The binder covered a mostly loop-built face of an ASCH domain-containing protein from Fibrobacteraceae, where a short strand and several neighbouring loops offered exposed backbone and polar side chains. The binder was an antibody Fv. All complexes here were modelled, so structures and binding outcomes alike are predictions rather than measurements.

Target sequence: MKTLTLSLKKQWFDKIKSGEKKEEYRENSEYWQRRLYRSMDANDAEFKNFDRLVFTLGYPNAGDKERRLVFKNPRIRIGTGRPEWGAEPGKQYFVITWED

Starting Fv: VH: DVQLQESGPSLVKPSQTLSLTCSVTGDSITSNDWSWIRKFPGNRLEYMGYVSYGGTTGYNPSLKSRISITRDTSKNQYYLDLNSVTTEDTATYYCANGNFDYWGQGTLVTVSA VL: DIVLTQSPATLSVTPGNSVSLSCRASQSVSNYFHWYQQKSHESPRLLIKYARARASGIPSRFSGSGSGTDFTLSINSVETEDFGMYFCQQFLKMPATFGGGTKLEIK

Numbering runs sequentially along each chain, not by an antibody scheme. Binder residues are labelled heavy-chain or light-chain, and unlabelled residues are the target's. Each step changed the parent sequence, meaning the best design up to then.

Step 1 combined heavy-chain D33A with light-chain R52K and A53L. The aspartate had hydrogen-bonded to T80 and its backbone, the arginine had formed a salt bridge with E30, and the alanine had rested on A42. Relative to the parent sequence, the changes seemed to disfavor predicted complex formation. No reliable pose emerged. Alanine cannot replace the aspartate's hydrogen bonds, but any of the changes could have been responsible.

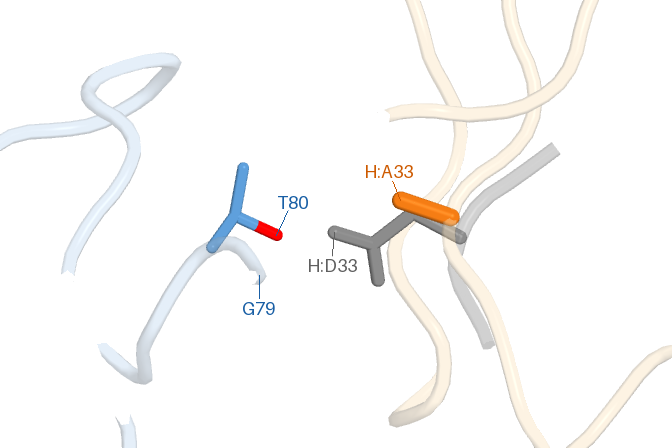
Heavy-chain D33A beside G79 and T80, with the old side chain gray, the new one orange and target residues blue. In every panel, a dashed line is a polar contact in that particular model; the description keeps to bonds found in a majority of the models.

Step 2 made light-chain Y32F, M94L and P95E. The tyrosine had packed against N28 and Q92 and hydrogen-bonded to their backbones, while the other two had no stable contacts. Predicted affinity turned out much higher, and this became the parent sequence. The pose shifted: the phenylalanine added I78 to its packing, and the leucine lay on T80 and bonded backbone to backbone with G90. The glutamate made no lasting contact. Shedding the hydroxyl may have let the ring settle against I78, though no change was isolated.

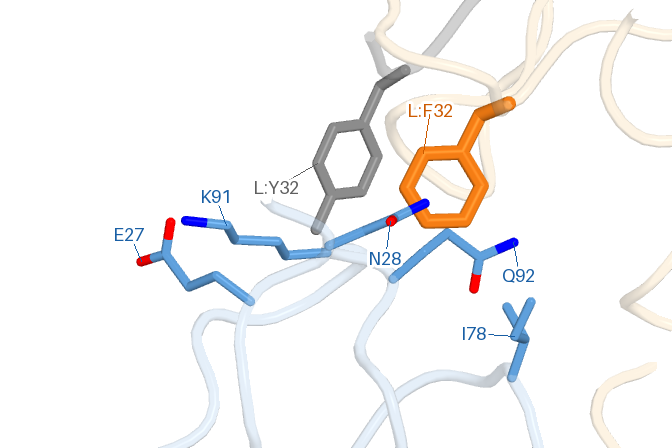
Light-chain Y32F among N28, I78 and Q92.

Step 3 tried light-chain N31H, Y50S and L92V. The asparagine had hydrogen-bonded to N28, the tyrosine had packed on I78, and the leucine had grazed Q92. The target was predicted to be bound worse than by the parent sequence. The histidine turned to Q33, the serine lost touch, and the valine stayed marginal. Giving up both the N28 bond and aromatic cover over I78 probably outweighed the gains.

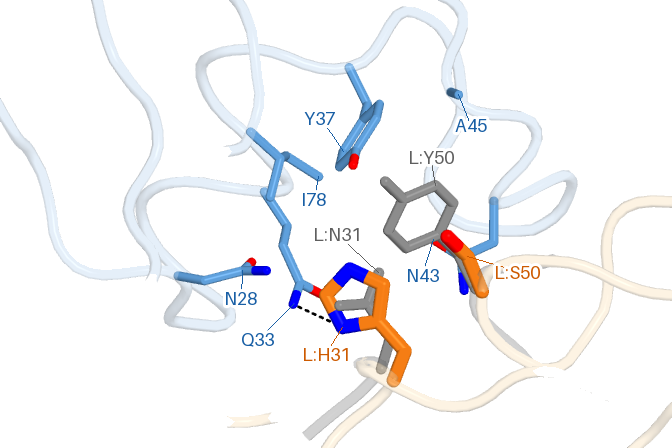
Light-chain N31H and Y50S near N28, Q33 and I78.

Step 4 joined heavy-chain D33N to light-chain S30V and N31H. The aspartate had held T80, the serine had hydrogen-bonded to Q33 and the N28 backbone, and the asparagine to N28. This form was predicted to grip the target far less tightly. It gave no dependable pose, so disruption of the polar contacts around N28 is only a guess.

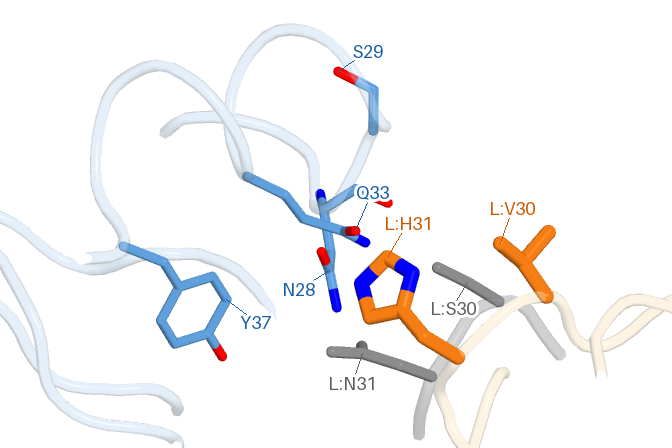
Light-chain N31H and S30V laid onto the parent's pose, near N28 and Q33.

Step 5 was light-chain L94Y alone, replacing the leucine that packed on T80 and shared a backbone hydrogen bond with G90. In predicted binding, the result was far inferior to the parent sequence. The complex could not be placed confidently. A bulky, rigid ring plausibly did not fit where the two backbones came so close.

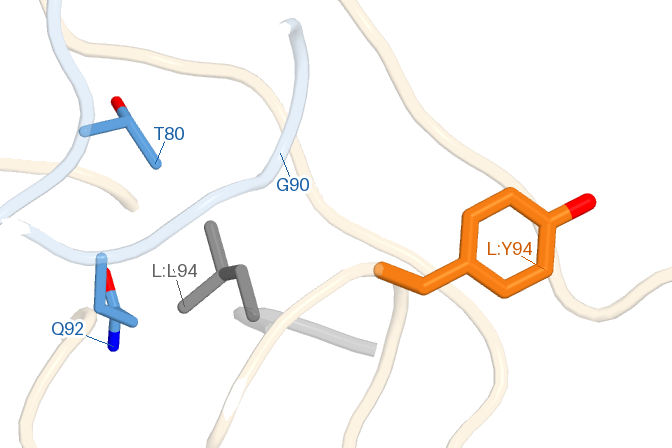
Light-chain L94Y laid onto the parent's pose, near T80, G90 and Q92.

Step 6 brought heavy-chain D33N and Y53L together with light-chain F32S. The aspartate had bonded to T80, the tyrosine had contacted E23, G81 and R82, and the phenylalanine had covered N28, I78 and Q92. The changes seemed to strongly disfavor modelled complex formation. There was no trustworthy pose, but removing both rings presumably sacrificed much of the packing surface.

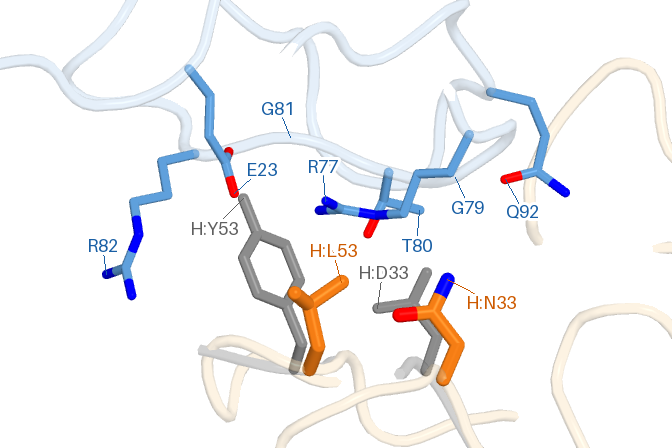
Heavy-chain Y53L and D33N laid onto the parent's pose, near E23, T80 and R82.

Step 7 made heavy-chain N99L, in CDR-H3, where the asparagine had only brushed I78. Computed affinity came out higher, and the change was carried forward. The leucine packed on I78, and neighbouring heavy-chain G98 regained a backbone hydrogen bond to Q92 that had disappeared in step 2. A nonpolar side chain likely suited the isoleucine better than an amide, which gives up water on burial without finding a partner.

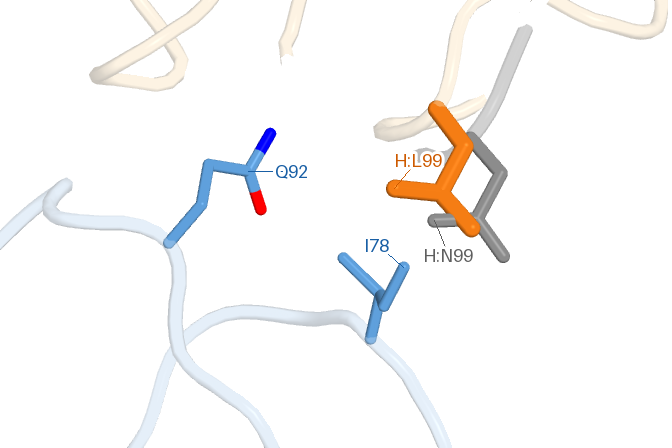
Heavy-chain N99L beside I78 and Q92.

Step 8 combined heavy-chain D33G and L99E with light-chain Y50N. The aspartate had engaged T80, and both the leucine and the tyrosine had packed on I78. The target was expected to be bound far worse than by the parent sequence. No convincing pose formed. Putting a charge and an amide against I78 was probably costly, as was leaving T80 without its side-chain partner.

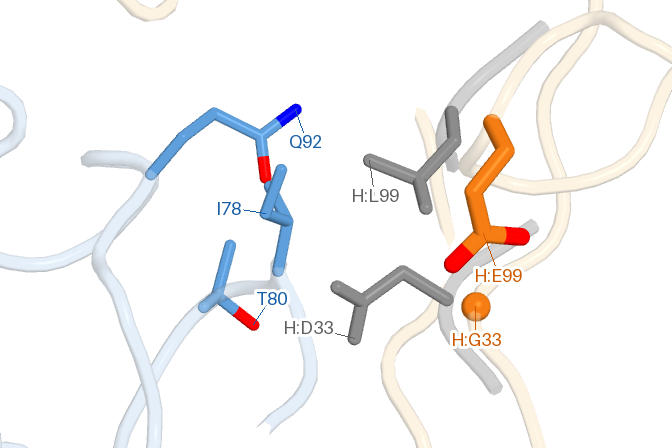
Heavy-chain L99E and D33G laid onto the parent's pose, near I78 and T80.

Step 9 tested light-chain K93R. The lysine had formed a salt bridge with E88 and lain against G90 and K91. The arginine form was predicted to grip about as tightly, so the parent sequence stayed. It kept the salt bridge and added a hydrogen bond to the P89 backbone, but no longer packed on K91. Either positive side chain apparently served E88.

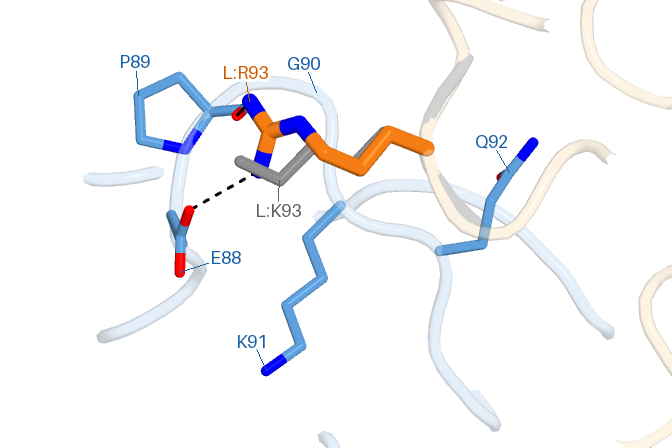
Light-chain K93R beside E88, P89, G90 and K91.

Step 10 made heavy-chain Y53F with light-chain A53R and F91Y. The tyrosine had hydrogen-bonded to E23 and packed on it, G81 and R82, while the alanine and phenylalanine had skimmed A42 and Q92 respectively. Predicted binding made this variant far inferior to the parent sequence. Without a credible pose, the lost hydroxyl could not be separated from possible crowding by the larger light-chain residues.

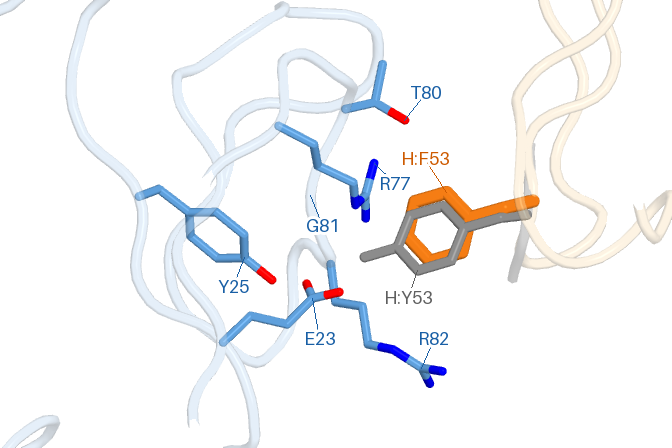
Heavy-chain Y53F near E23, G81 and R82.

Step 11 combined heavy-chain G98N with light-chain S30G and K93R. The glycine's backbone had bonded to Q92, the serine to Q33, and the lysine had paired with E88. The changes seemed to favor predicted complex formation, and all were kept. The asparagine preserved the backbone bond and added hydrogen bonds to Q92 and the I78 backbone. The new glycine made only faint contact, and the arginine held E88. Nearby, light-chain N31 reached Y37 and light-chain F32 gained Y93 and F94. Since the arginine had been neutral alone, the benefit probably came from the amide's bonds, a more flexible CDR-L1, or both.

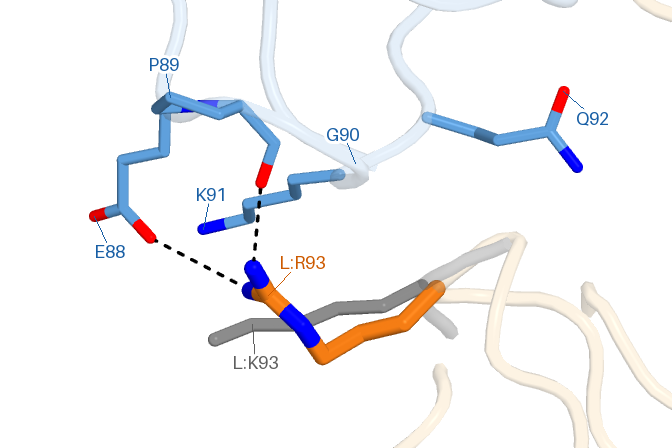
Light-chain K93R with E88, P89 and K91.

Step 12 was light-chain L94M, restoring the starting residue. The leucine had packed on T80 and Q92 and bonded through its backbone to G90. Predicted affinity was essentially unchanged, and the leucine stayed. Methionine made the same contacts, suggesting that this spot accepted a medium-sized, flexible hydrophobe, though not the tyrosine tried earlier.

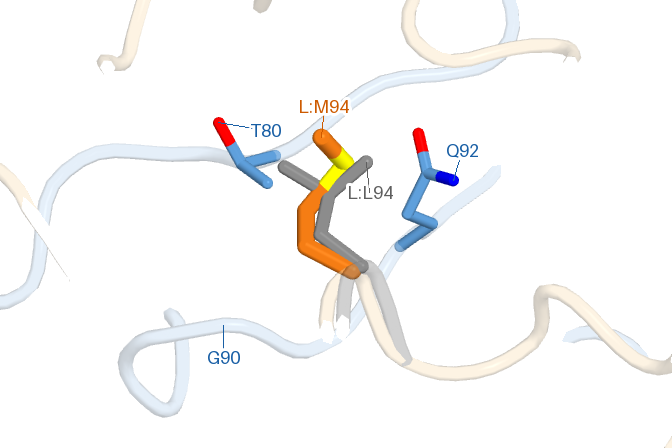
Light-chain L94M beside T80, G90 and Q92.

Step 13 introduced heavy-chain Y53W and L99Y with light-chain F32H. The tyrosine had contacted E23, G81 and R82, the leucine I78, and the phenylalanine N28, I78, Q92, Y93 and F94. The target was predicted to be bound much worse. In a shifted pose, the tryptophan bonded to the T80 backbone but left E23, the new tyrosine spread over I78, G79 and Q92, and the histidine retained only N28. Heavy-chain N98 also lost its bond to the I78 backbone and its own backbone bond to Q92. Larger rings and a more polar one seem to have unseated the centre of the interface.

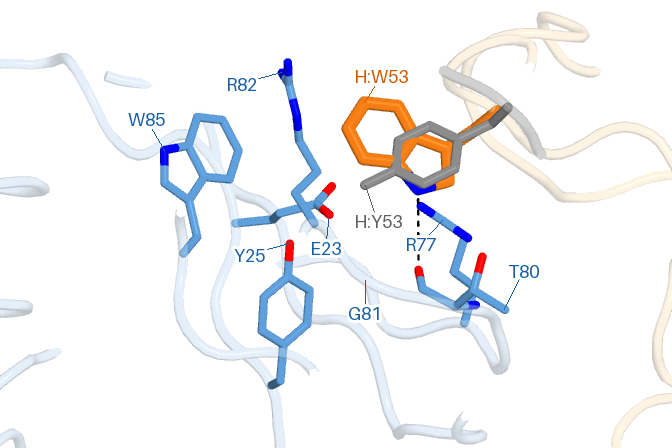
Heavy-chain Y53W near E23, T80 and R82.

Step 14 made heavy-chain D33E with light-chain L92N and R93P. The aspartate had bonded to T80, the leucine had packed on K91 and paired backbones with Q92, and the arginine had engaged E88, P89 and K91. This form gripped far less tightly in the prediction. The glutamate kept the T80 contacts, but both light-chain positions fell to glancing contact, and heavy-chain Y53 slid toward R77. Proline carries no charge and constrains the backbone, so the damage plausibly began in CDR-L3.

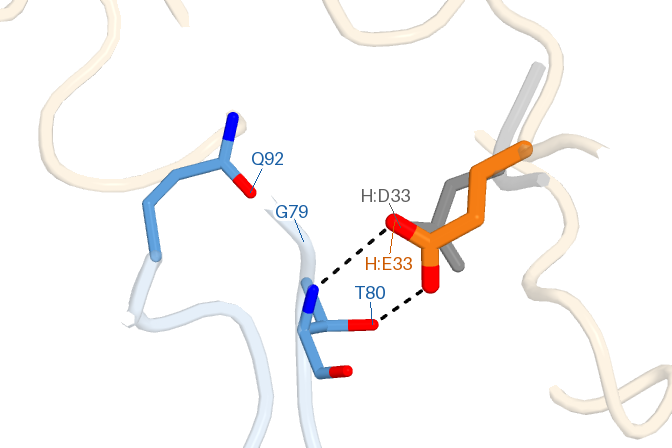
Heavy-chain D33E beside G79, T80 and Q92.

Step 15 tried light-chain A53P, where the alanine had hovered near the loop from A42 to A45. Predicted binding was on par with the parent sequence, which was retained. The proline packed on N43, while heavy-chain Y53 lost R82 and light-chain F32 lost Y93, perhaps an even trade.

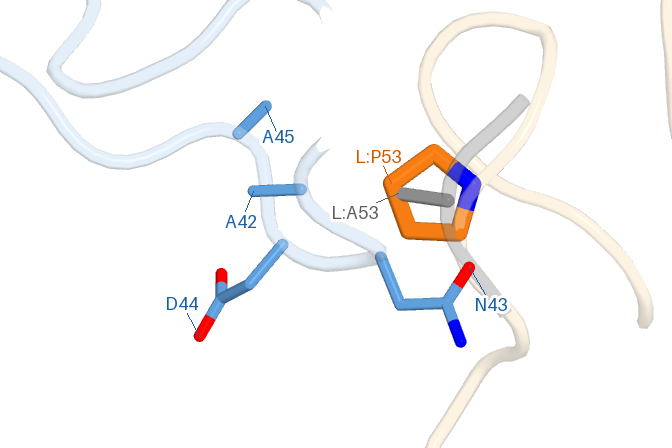
Light-chain A53P along A42, N43, D44 and A45.

Step 16 combined light-chain F32T, R52W and A53I. The phenylalanine had covered N28, I78 and Q92 to F94, while the other two had lightly met the region from Q33 to A45. The changes seemed to sharply disfavor computed complex formation. The tryptophan spread across Q33, Y37 and M40 to A42, and the isoleucine met Y37 and A45. However, the threonine kept only N28 and Q92, and heavy-chain D33 loosened its hold on T80. Extra packing at the rim evidently did not repay losses at the centre.

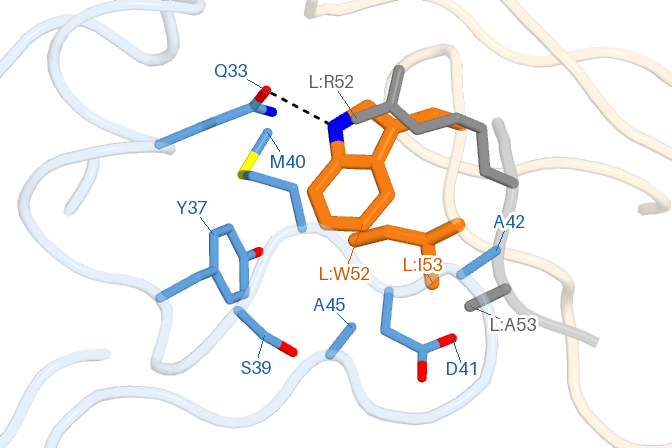
Light-chain R52W and A53I near Q33, Y37, M40 and A45.

Step 17 was heavy-chain D33N by itself. The aspartate had packed on T80 and hydrogen-bonded to both its side chain and its backbone. Predicted affinity turned out higher, and the change was adopted. The asparagine kept only the side-chain bond, and heavy-chain Y50 and Y53 lost contacts. Across the interface, light-chain R52 gained hydrogen bonds to the S39 and D44 backbones, and the backbone of light-chain R54 reached N43. Local contacts do not explain the gain, though a neutral amide may be cheaper to bury. Its failures in steps 4 and 6 probably reflected the accompanying changes or the earlier parent sequence.

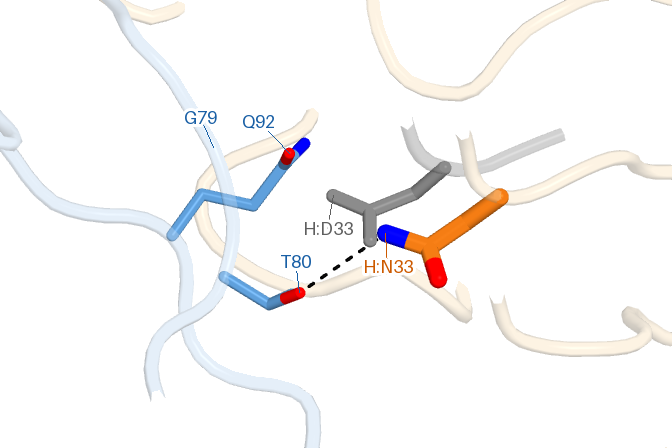
Heavy-chain D33N near G79, T80 and Q92.

Step 18 made heavy-chain L99W with light-chain A53T and E95Q. The leucine had packed on I78, the alanine had grazed N43 to A45, and the glutamate had brushed G90. The target was expected to be bound far worse than by the parent sequence. No pose was reliable. Tryptophan may have been too large beside I78, echoing the tyrosine in step 13, but neither was tested alone.

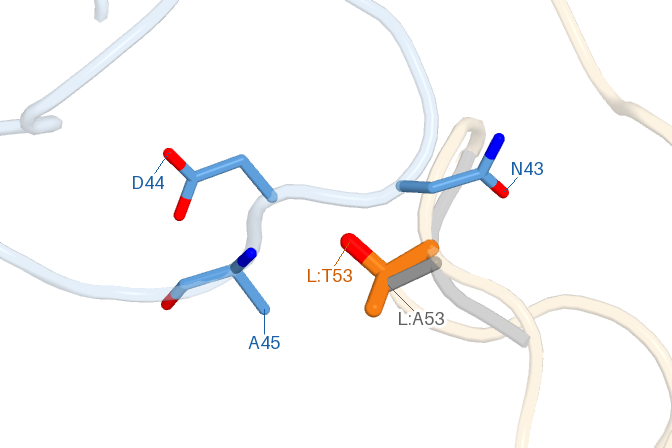
Light-chain A53T beside N43, D44 and A45.

The best design was the one from step 17, with a confidently modelled interface and far better predicted binding than the start. It carried heavy-chain D33N, G98N and N99L, and light-chain S30G, Y32F, K93R, M94L and P95E.

Final Fv: VH: DVQLQESGPSLVKPSQTLSLTCSVTGDSITSNNWSWIRKFPGNRLEYMGYVSYGGTTGYNPSLKSRISITRDTSKNQYYLDLNSVTTEDTATYYCANNLFDYWGQGTLVTVSA VL: DIVLTQSPATLSVTPGNSVSLSCRASQSVGNFFHWYQQKSHESPRLLIKYARARASGIPSRFSGSGSGTDFTLSINSVETEDFGMYFCQQFLRLEATFGGGTKLEIK

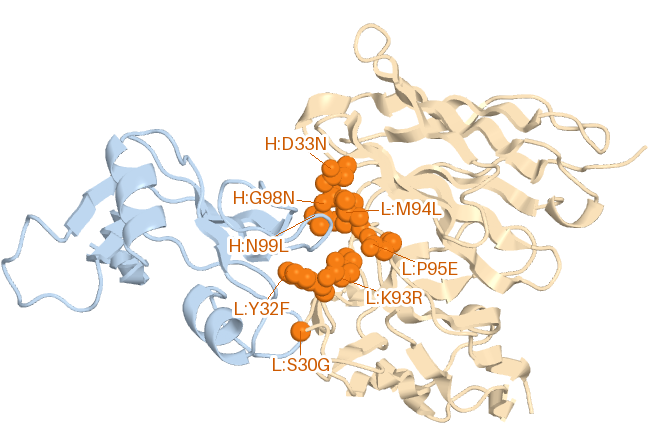
The final complex, with the target pale blue, the binder pale orange and side chains that differ from the start as orange spheres.

Overall, the predictions favored nonpolar cover around I78, supplied by leucine at heavy-chain 99, phenylalanine at light-chain 32 and the ring of light-chain Y50. Around that patch they favored neutral amides: heavy-chain N33 for T80, heavy-chain N98 for Q92, and light-chain N31 for N28 and Y37. CDR-L3 did best with its backbone paired to G90 and Q92, lysine or arginine at light-chain 93 for E88, and leucine or methionine at light-chain 94. At the rim, light-chain R52 bonded to the backbone of the S39 to D44 loop.

The clearest thing to avoid was tyrosine at light-chain 94. The predictions also went against small or polar replacements around I78, large rings at heavy-chain 99 and proline at light-chain 93, although those appeared only in combinations and deserve less certainty.